Antibody Fv variants against bacterial ribosomal silencing factor RsfS

Target sequence: MAKLTKPRTSKTLASFCAKLTEEKLAHEVLILNLTEIEVSPSDFFVICSCDSDVQINAVVDEILNQCRELGIKKPRVEGIKGGYWVILDFFDLVVHIMHQKAREYYKLEKLWGDAIFSKLSKSRRAVLIPKDELKSILK

Starting heavy chain (HC) and light chain (LC), each numbered sequentially: VH: QVQLVQSGAEVKKPGASVKVSCKAFGYTFTSYSIHWVRQAPGQGLEWVGWILPRFGVANYAQKFQGRVTMTRDTSISTAYMELSRLRSDDTAVYYCARLKTWGDDDDIWGQGTMVTVSS VL: DIQMTQSPSSVSASVGDRVTIACRASESVGKYLNWYQQRPGKAPQLLIYAADNLESGVPSRFSGSGSGTDFTLTINSLQPEDFATYYCQQYLITKTTFGGGTKLEIK

Co-folded model of the target and the binder:
């Protein structure tokens, strides 16, 4: 695998984490920019879906390993819903690694629907989600 | 040992507001949603909404949108529900609960708080 | 939103009877359906989760069945403590909803 460069901002840290979730086969990966929302818990969210708690743990471990290897400050790790939803809290970025059922139940993308939404393109760049695709996601 | 303890009964006049508290004991408060459910005398259960204590974000039933606010104070493991512009048909017992959903959550209910709205 | 309709709204029965209570969802909820028992003056108590799973500590005379839109709670050989109100609850979507309730009264 190509070695990722150390992110220098919360925005690049979000893209970095999103790439790692996809490398572990997480799906429905979204990057939310919350910086224009007046009262928000963080500047960015990364939200992804996993099919099992084993996959969730693999995603968590990969992100923590890459943080250690690149000298990125370790996030606080928190489990919700008996491990069906894990949060990596980098303060300015929160990564949500969710079982598909938790993702569908809480629909975080709707709760923060005023965020600016991005996904990773096939070239691994964060790109804004087109309006018609965004309507489908928020439905 | 796991329990939700609610504030005491309230008597209010129409047009006032009420704020009910719900303190969590014996579990990590920020790890589970808190639901609010009410029951008018002789009537069924009515879902009011839920809050995610970790983030302070809530989702309300359409009927209560604009009149209800759910908040929390994570430092004291307490959730709050405030209902404004009270009417006589808001007279009910108000419960907070951790509801068993698709996951392996325990189903835990507070003791209920009677809110009476009368002239 | 998903509406939950219970029938009957009340039922009279005797100790030892078998009682069946129905719950219908306005659209499919899969198996994401709970049943609650509520005695007067008490908070509701969970009986059945995920349509047909008995909650720990609940007597085996209670059973649940169904999936999709049609669900049934069955109580075999009623006991005096079973005279209460019963609610179904869907949890497929974030705005969870309860049925209107079925009051079970002693004949």
């Amino acid at each position: 695998m190509a070695k990722l460069t150390k992110p220098r901002t919360s925005k690049t840290l979000a893209s970095f984490c999103a790439k790692l979730t996809e490398e572990k086969l997480a799906h429905e990966v979204l990057i939310l920019n919350l910086t224009e929302i007046e009262v928000s818990p963080s500047d960015f969210f990364v939200i992804c879906s996993c099919d099992s708690d084993v996959q969730i743990n693999a995603v968590v471990d990969e992100i923590l390993n890459q943080c250690r290897e690149l000298g990125i400050k370790k996030p606080r790790v928190e489990g919700i819903k008996g491990g069906y939803w894990v949060i990596l809290d980098f303060f300015d970025l929160v990564v949500h690694i969710m079982h598909q059922k938790a993702r569908e139940y809480y629909k975080l993308e709707k709760l923060w629907g005023d965020a600016i939404f991005s996904k990773l393109s096939k070239s691994r760049r964060a790109v804004l989600i087109p309006k018609d695709e965004l309507k489908s996601i928020l439905k | 040992q796991v329990q939700l303890v609610q504030s005491g009964a309230e008597v209010k006049k129409p047009g006032a507001s009420v704020k009910v508290s719900c303190k969590a004991f014996g579990y990590t408060f920020t790890s589970y949603s808190i639901h609010w459910v009410r029951q008018a005398p002789g009537q069924g259960l009515e879902w009011v909404g839920w809050i995610l204590p970790r983030f302070g974000v809530a989702n309300y039933a359409q009927k209560f949108q604009g009149r209800v606010t759910m908040t929390r104070d994570t430092s004291i493991s307490t959730a709050y529900m405030e209902l404004s512009r009270l009417r006589s048909d808001d007279t009910a017992v108000y419960y907070c609960a951790r509801l068993k959903t698709w996951g392996d959550d325990d189903d835990i209910w507070g003791q209920g708080t009677m809110v009476t709205v009368s002239s | 939103d998903i509406q939950m309709t219970q029938s009957p709204s009340s039922v009279s029965a005797s100790v030892g009877d078998r009682v069946t209570i129905a719950c219908r969802a306005s659209e499919s909820v899969g198996k994401y359906l709970n049943w609650y028992q509520q005695r007067p003056g008490k908070a509701p108590q969970l009986l059945i989760y995920a349509a047909d799973n008995l909650e720990s500590g609940v007597p085996s005379r209670f059973s649940g069945s169904g999936s999709g839109t049609d669900f049934t709670l069955t109580i075999n050989s009623l006991q005096p403590e079973d005279f209460a109100t019963y609610y179904c609850q869907q949890y497929l979507i974030t705005k969870t909803t309860f049925g209107g309730g079925t009051k079970l009264e002693i004949k």

All structures and effects were computed rather than measured, each outcome resting on an assessment of the predicted interface.

1. HC R54N with LC T94V gave a large predicted loss against the starting design, the first reference. HC R54 had formed salt bridges with target E78 and D89, despite lying near target R76, and LC T94 had rested against target Y105. The variant could not be placed reliably. Losing the charge pairs was a plausible cause, but neither substitution was isolated.

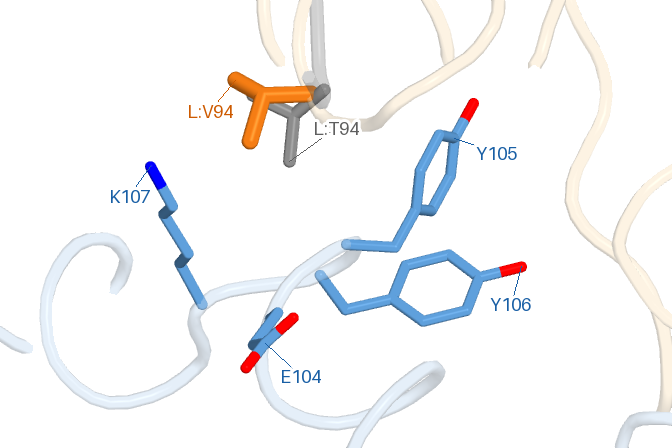
LC T94V on the reference pose near target Y105 and Y106, with the old side chain gray, the new one orange and target residues blue. These views use one predicted model apiece and draw its polar contacts as dashes; a bond that most other predictions lack is treated as absent in the text.

2. LC Y91N/I93F was predicted to be very harmful. Both original residues had only grazed target Y105, and no dependable binding mode emerged for the variant. Such sparse contacts did not explain the loss.

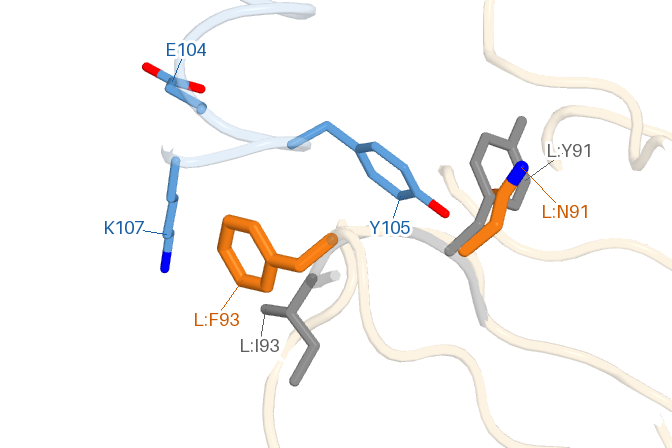
LC Y91N/I93F on the reference pose, beside target E104, Y105 and K107.

3. HC F55H sharply reduced predicted binding. The phenylalanine had occupied a mostly hydrophobic pocket formed by target P41, F45, W85, I87, H96 and W112. The variant's placement was uncertain, but histidine, though also aromatic, was probably too polar for these surroundings.

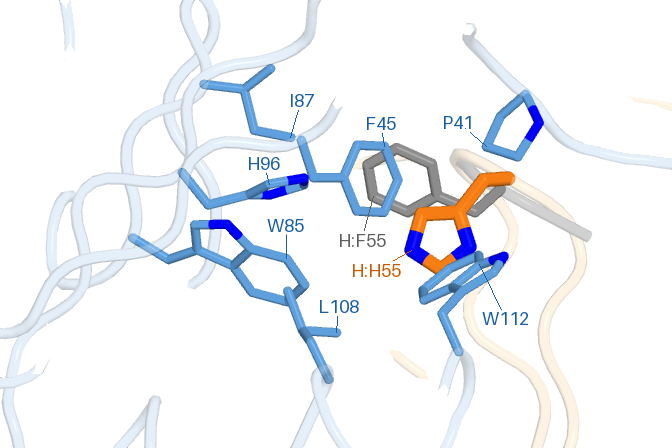
HC F55H on the reference pose, among target P41, W85, I87 and H96.

4. HC S31D with LC T94V produced a large predicted loss. HC S31 had hydrogen-bonded to the backbone of target G79, while LC T94 had touched target Y105. No convincing complex was obtained. LC T94V also featured in variant 1, which made it suspect without establishing its role.

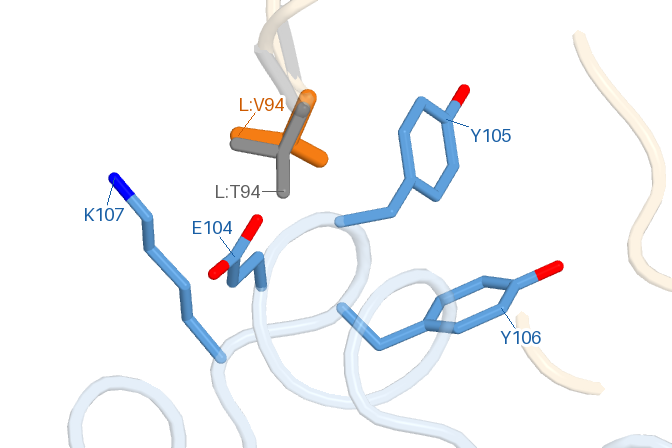
LC T94V on the reference pose, alongside target E104 through K107.

5. With HC W50L, predicted binding was reduced. The tryptophan had lain against target Y106 and L111. Leucine kept the hydrophobic character but probably covered this patch less well than the broad indole ring, although the variant's pose was too uncertain to confirm that.

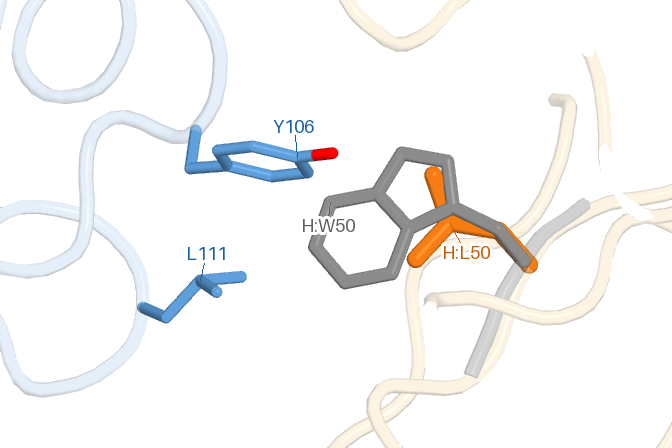
HC W50L beside target Y106 and L111.

6. HC S33D with LC T94G gave a large predicted gain and became the reference. Where serine had scarcely reached target Y106, HC D33 packed against it, hydrogen-bonded to it and formed a salt bridge with target K81. LC G94 exchanged packing on target Y105 for a hydrogen bond between their backbones, perhaps because glycine allowed a closer approach. Either or both substitutions could have outweighed the contacts lost between HC V57 and target L111, and between HC T101 and target Y105.

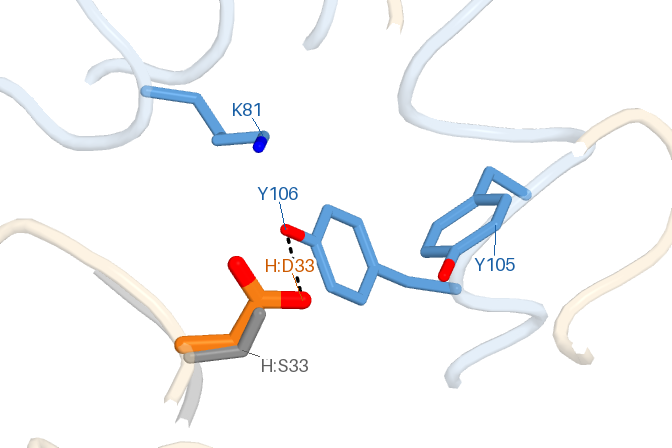
HC S33D with target K81, Y105 and Y106.

7. HC D33F with LC Y32R greatly reduced predicted binding. HC F33 lay against target W85 and Y106 but could supply neither the salt bridge to target K81 nor the hydrogen bond to Y106. LC R32 gave up the tyrosine's contact with target K101 and only brushed target E104. Neighboring contacts also shifted. Added packing seemed a poor exchange for polar bonds, though both substitutions may have contributed.

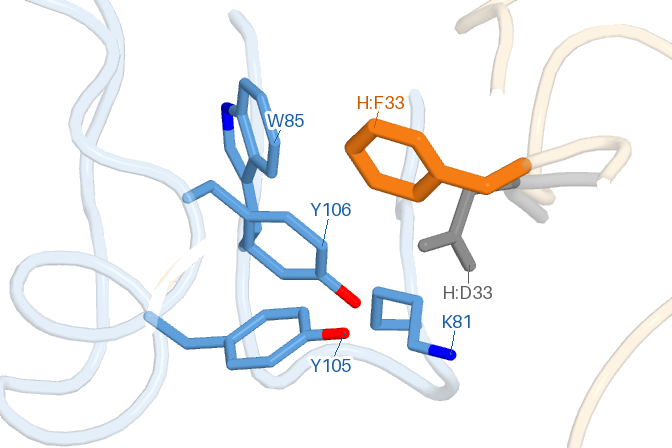
HC D33F among target K81, W85, Y105 and Y106.

8. HC W102L was predicted to be helpful and was carried forward. Leucine retained contact with target K81, Y84, K101 and A102 while releasing Y105 and Y106. Elsewhere, HC V57 regained target L111, LC I93 reached target K107, and LC Y32 lost target K101. The smaller side chain may have let the surrounding loops settle more favorably.

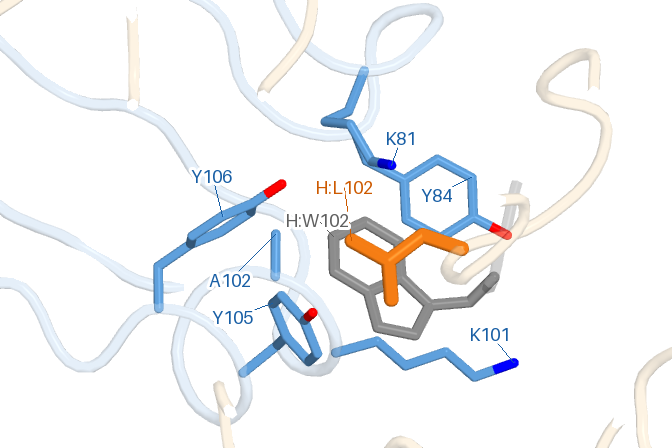
HC W102L with target K81, Y84, K101, A102, Y105 and Y106.

9. HC T101I/L102W with LC I93N improved predicted binding, and all three entered the reference. HC I101 replaced a hydrogen bond to target K81 with packing, and the restored HC W102 reached target Y105 again. LC N93 stayed against target K107 and added hydrogen bonds to the backbones of target E104 and K139, the former through its own backbone. HC D33 and HC H35 also gained hydrogen bonds to target Y105. The gain belonged to the combination, so it did not show that tryptophan had become preferable to leucine.

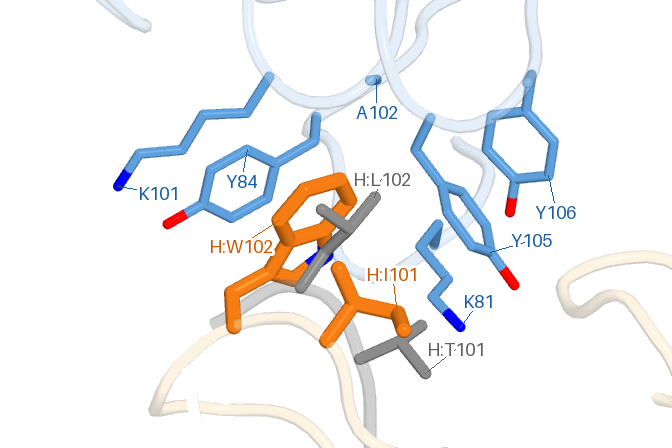
HC T101I/L102W near target K81, Y84, K101 and Y105.

10. A large predicted loss followed HC D33W. The aspartate had linked target K81, Y105 and Y106 through a salt bridge and hydrogen bonds. The variant had no trustworthy pose, but as with phenylalanine in variant 7, a bulky neutral ring appeared unable to replace the small carboxylate.

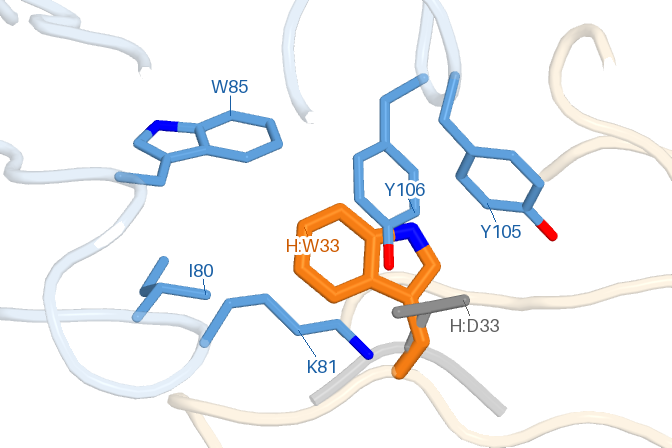
HC D33W among target K81, W85, Y105 and Y106.

11. HC R54H with LC Y32R/N93S was predicted to be strongly harmful. HC H54 hydrogen-bonded to target E78 but lacked arginine's salt bridges to target E78 and D89. LC R32 formed a salt bridge with target E104, while LC S93 traded the bonds to target E104 and K139 for one to K107. The new charge pair apparently could not offset the combined losses.

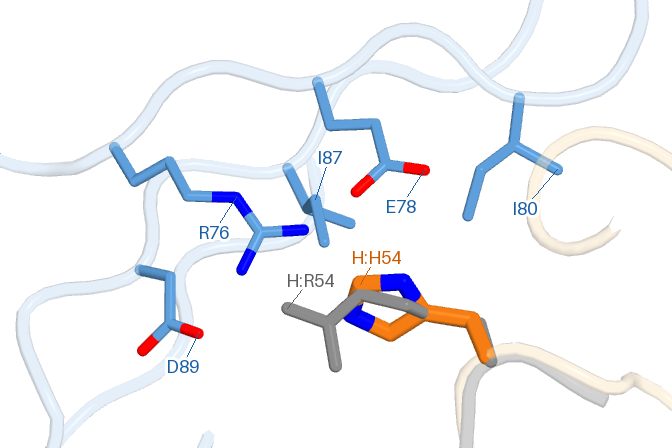
HC R54H near target R76, E78, I87 and D89.

12. HC R54H alone also greatly reduced predicted binding. Histidine touched target I80 and I87, and both it and HC T30 hydrogen-bonded to target E78, yet the two salt bridges were gone. This substitution was therefore enough for a large loss, most likely because the acidic pair called for a long, positively charged partner.

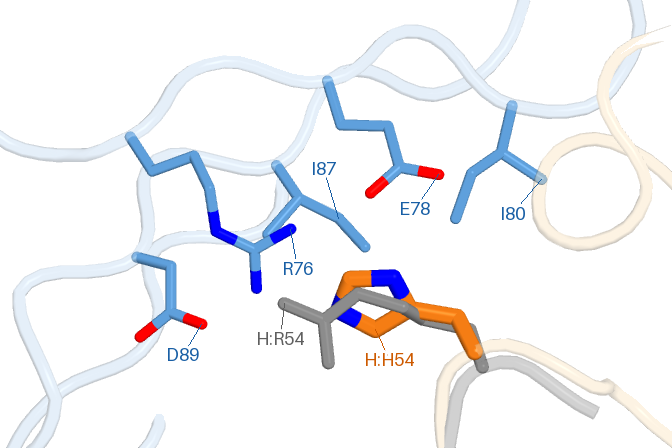
HC R54H with target E78, I80, I87 and D89.

13. HC T30M left predicted binding essentially unchanged and was not retained. Threonine and methionine both merely skimmed target I80, consistent with a tolerant position at the rim. A salt bridge appeared between HC D104 and target K81 without evident benefit.

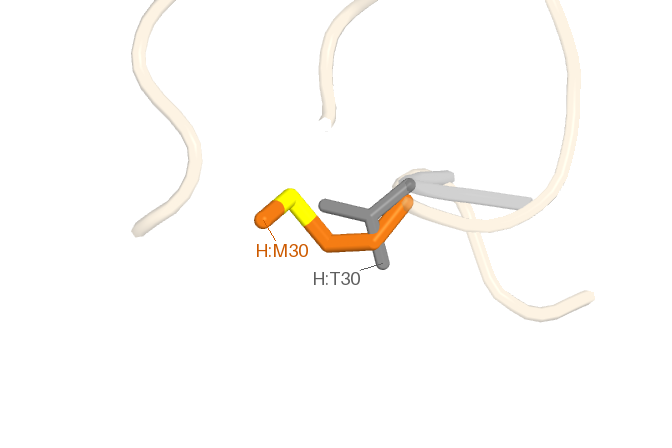
HC T30M, with no target residue close enough to be drawn.

14. LC Y91N was predicted to be harmless, and the reference stayed. Asparagine gave up most of the tyrosine's contact with target Y105, and HC D33 and HC H35 lost their hydrogen bonds to that residue. These contacts were either dispensable or offset by a new salt bridge from HC D104 to target K81. The result cast suspicion on LC I93F in variant 2, although the background differed.

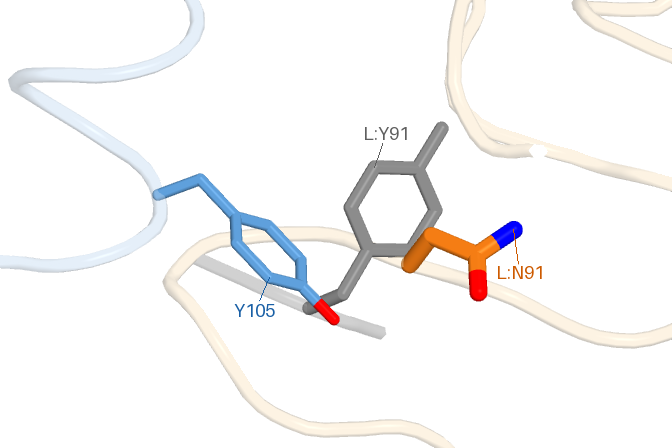
LC Y91N beside target Y105.

15. Predicted binding fell steeply with HC D33R/L52Y/A58K. HC D33 had paired with target K81, HC L52 had leaned on target W85, and HC A58 had lain at the edge of target L111. The new complex could not be modelled with confidence. Repulsion between arginine and target K81 was a reasonable explanation, but the other substitutions could not be excluded.

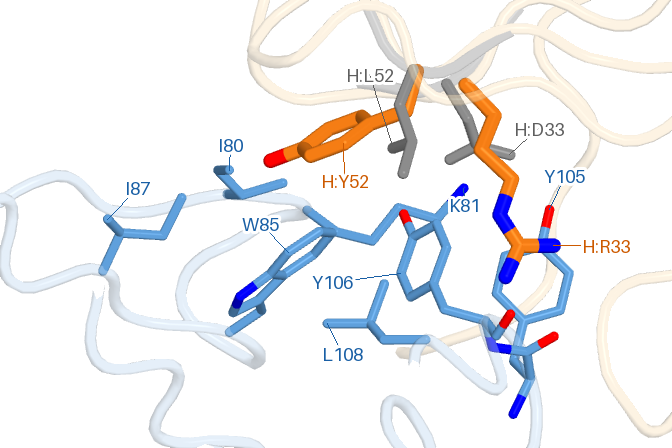
HC D33R/L52Y on the reference pose, near target K81, W85 and Y106.

16. HC S31F with LC Y32R brought a predicted loss. HC F31 preserved the backbone hydrogen bond to target K81 and added contact with target E78. LC R32 lost the tyrosine's hydrogen bond and packing with target E104, and the HC hydrogen bonds to target Y105 disappeared. All three variants containing LC Y32R fared worse, but none tested it alone.

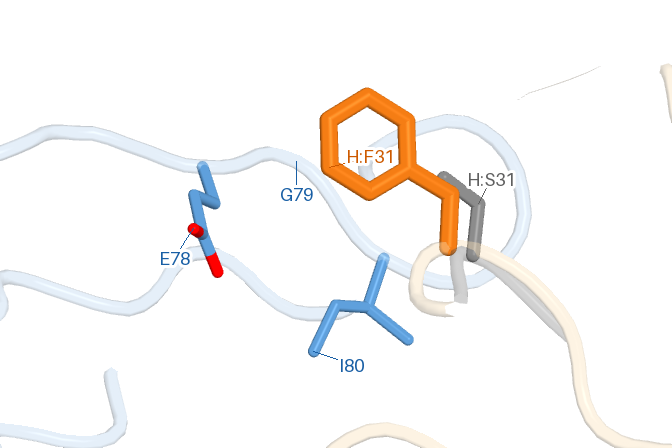
HC S31F near target E78, G79 and I80.

17. HC R54S with LC G94L was predicted to be highly harmful. Serine removed the charge that had engaged target E78 and D89, and leucine added bulk where glycine had bonded to the backbone of target Y105. With no reliable pose, the effects could not be separated, though variant 12 suggested that losing the arginine could suffice.

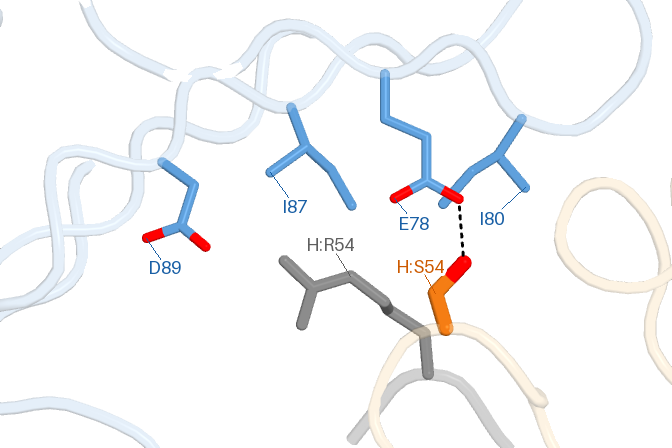
HC R54S on the reference pose, with target E78, I80, I87 and D89.

Variant 9 was the best design overall, with a confidently modelled interface and a large predicted gain over the start. Its net substitutions were HC S33D/T101I and LC I93N/T94G, since HC position 102 had returned to tryptophan.

Final sequence: VH: QVQLVQSGAEVKKPGASVKVSCKAFGYTFTSYDIHWVRQAPGQGLEWVGWILPRFGVANYAQKFQGRVTMTRDTSISTAYMELSRLRSDDTAVYYCARLKIWGDDDDIWGQGTMVTVSS VL: DIQMTQSPSSVSASVGDRVTIACRASESVGKYLNWYQQRPGKAPQLLIYAADNLESGVPSRFSGSGSGTDFTLTINSLQPEDFATYYCQQYLNGKTTFGGGTKLEIK

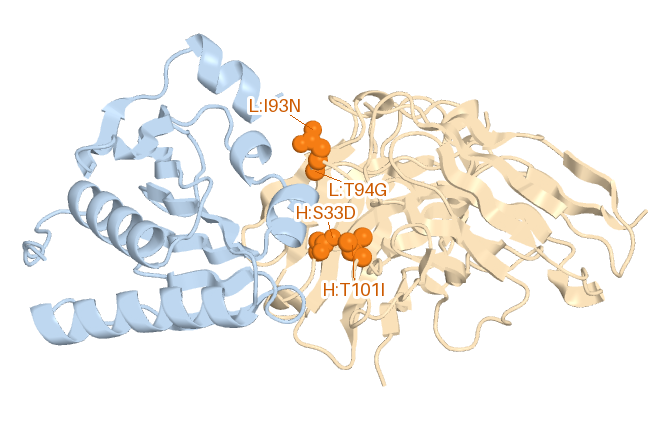
The final complex, with the target pale blue, the binder pale orange and side chains differing from the start as orange spheres.

The predictions favored two charged anchors alongside hydrophobic packing. HC R54 paired with target E78 and D89, while HC D33 joined HC D105 at target K81 and hydrogen-bonded to target Y105 and Y106. HC position 55 called for a nonpolar ring against target P41, W85, I87 and H96, and HC position 50 for a broad aromatic over target Y106 and L111. Hydrophobic residues at HC positions 101 and 102 covered target K81, Y84 and Y105, with either leucine or tryptophan workable at 102. LC N93 and LC G94 bonded to the backbone of target E104 and Y105, although their benefit, like that of HC D33 and HC I101, was seen only in combinations.

HC position 30 and LC position 91 each tolerated the substitution tried alone. The predictions argued against removing the positive charge at HC position 54, placing aromatic or basic residues at HC position 33, making HC F55 more polar or shrinking HC W50. Less directly, they also disfavored arginine at LC position 32, phenylalanine at LC position 93 and branched hydrophobic side chains at LC position 94.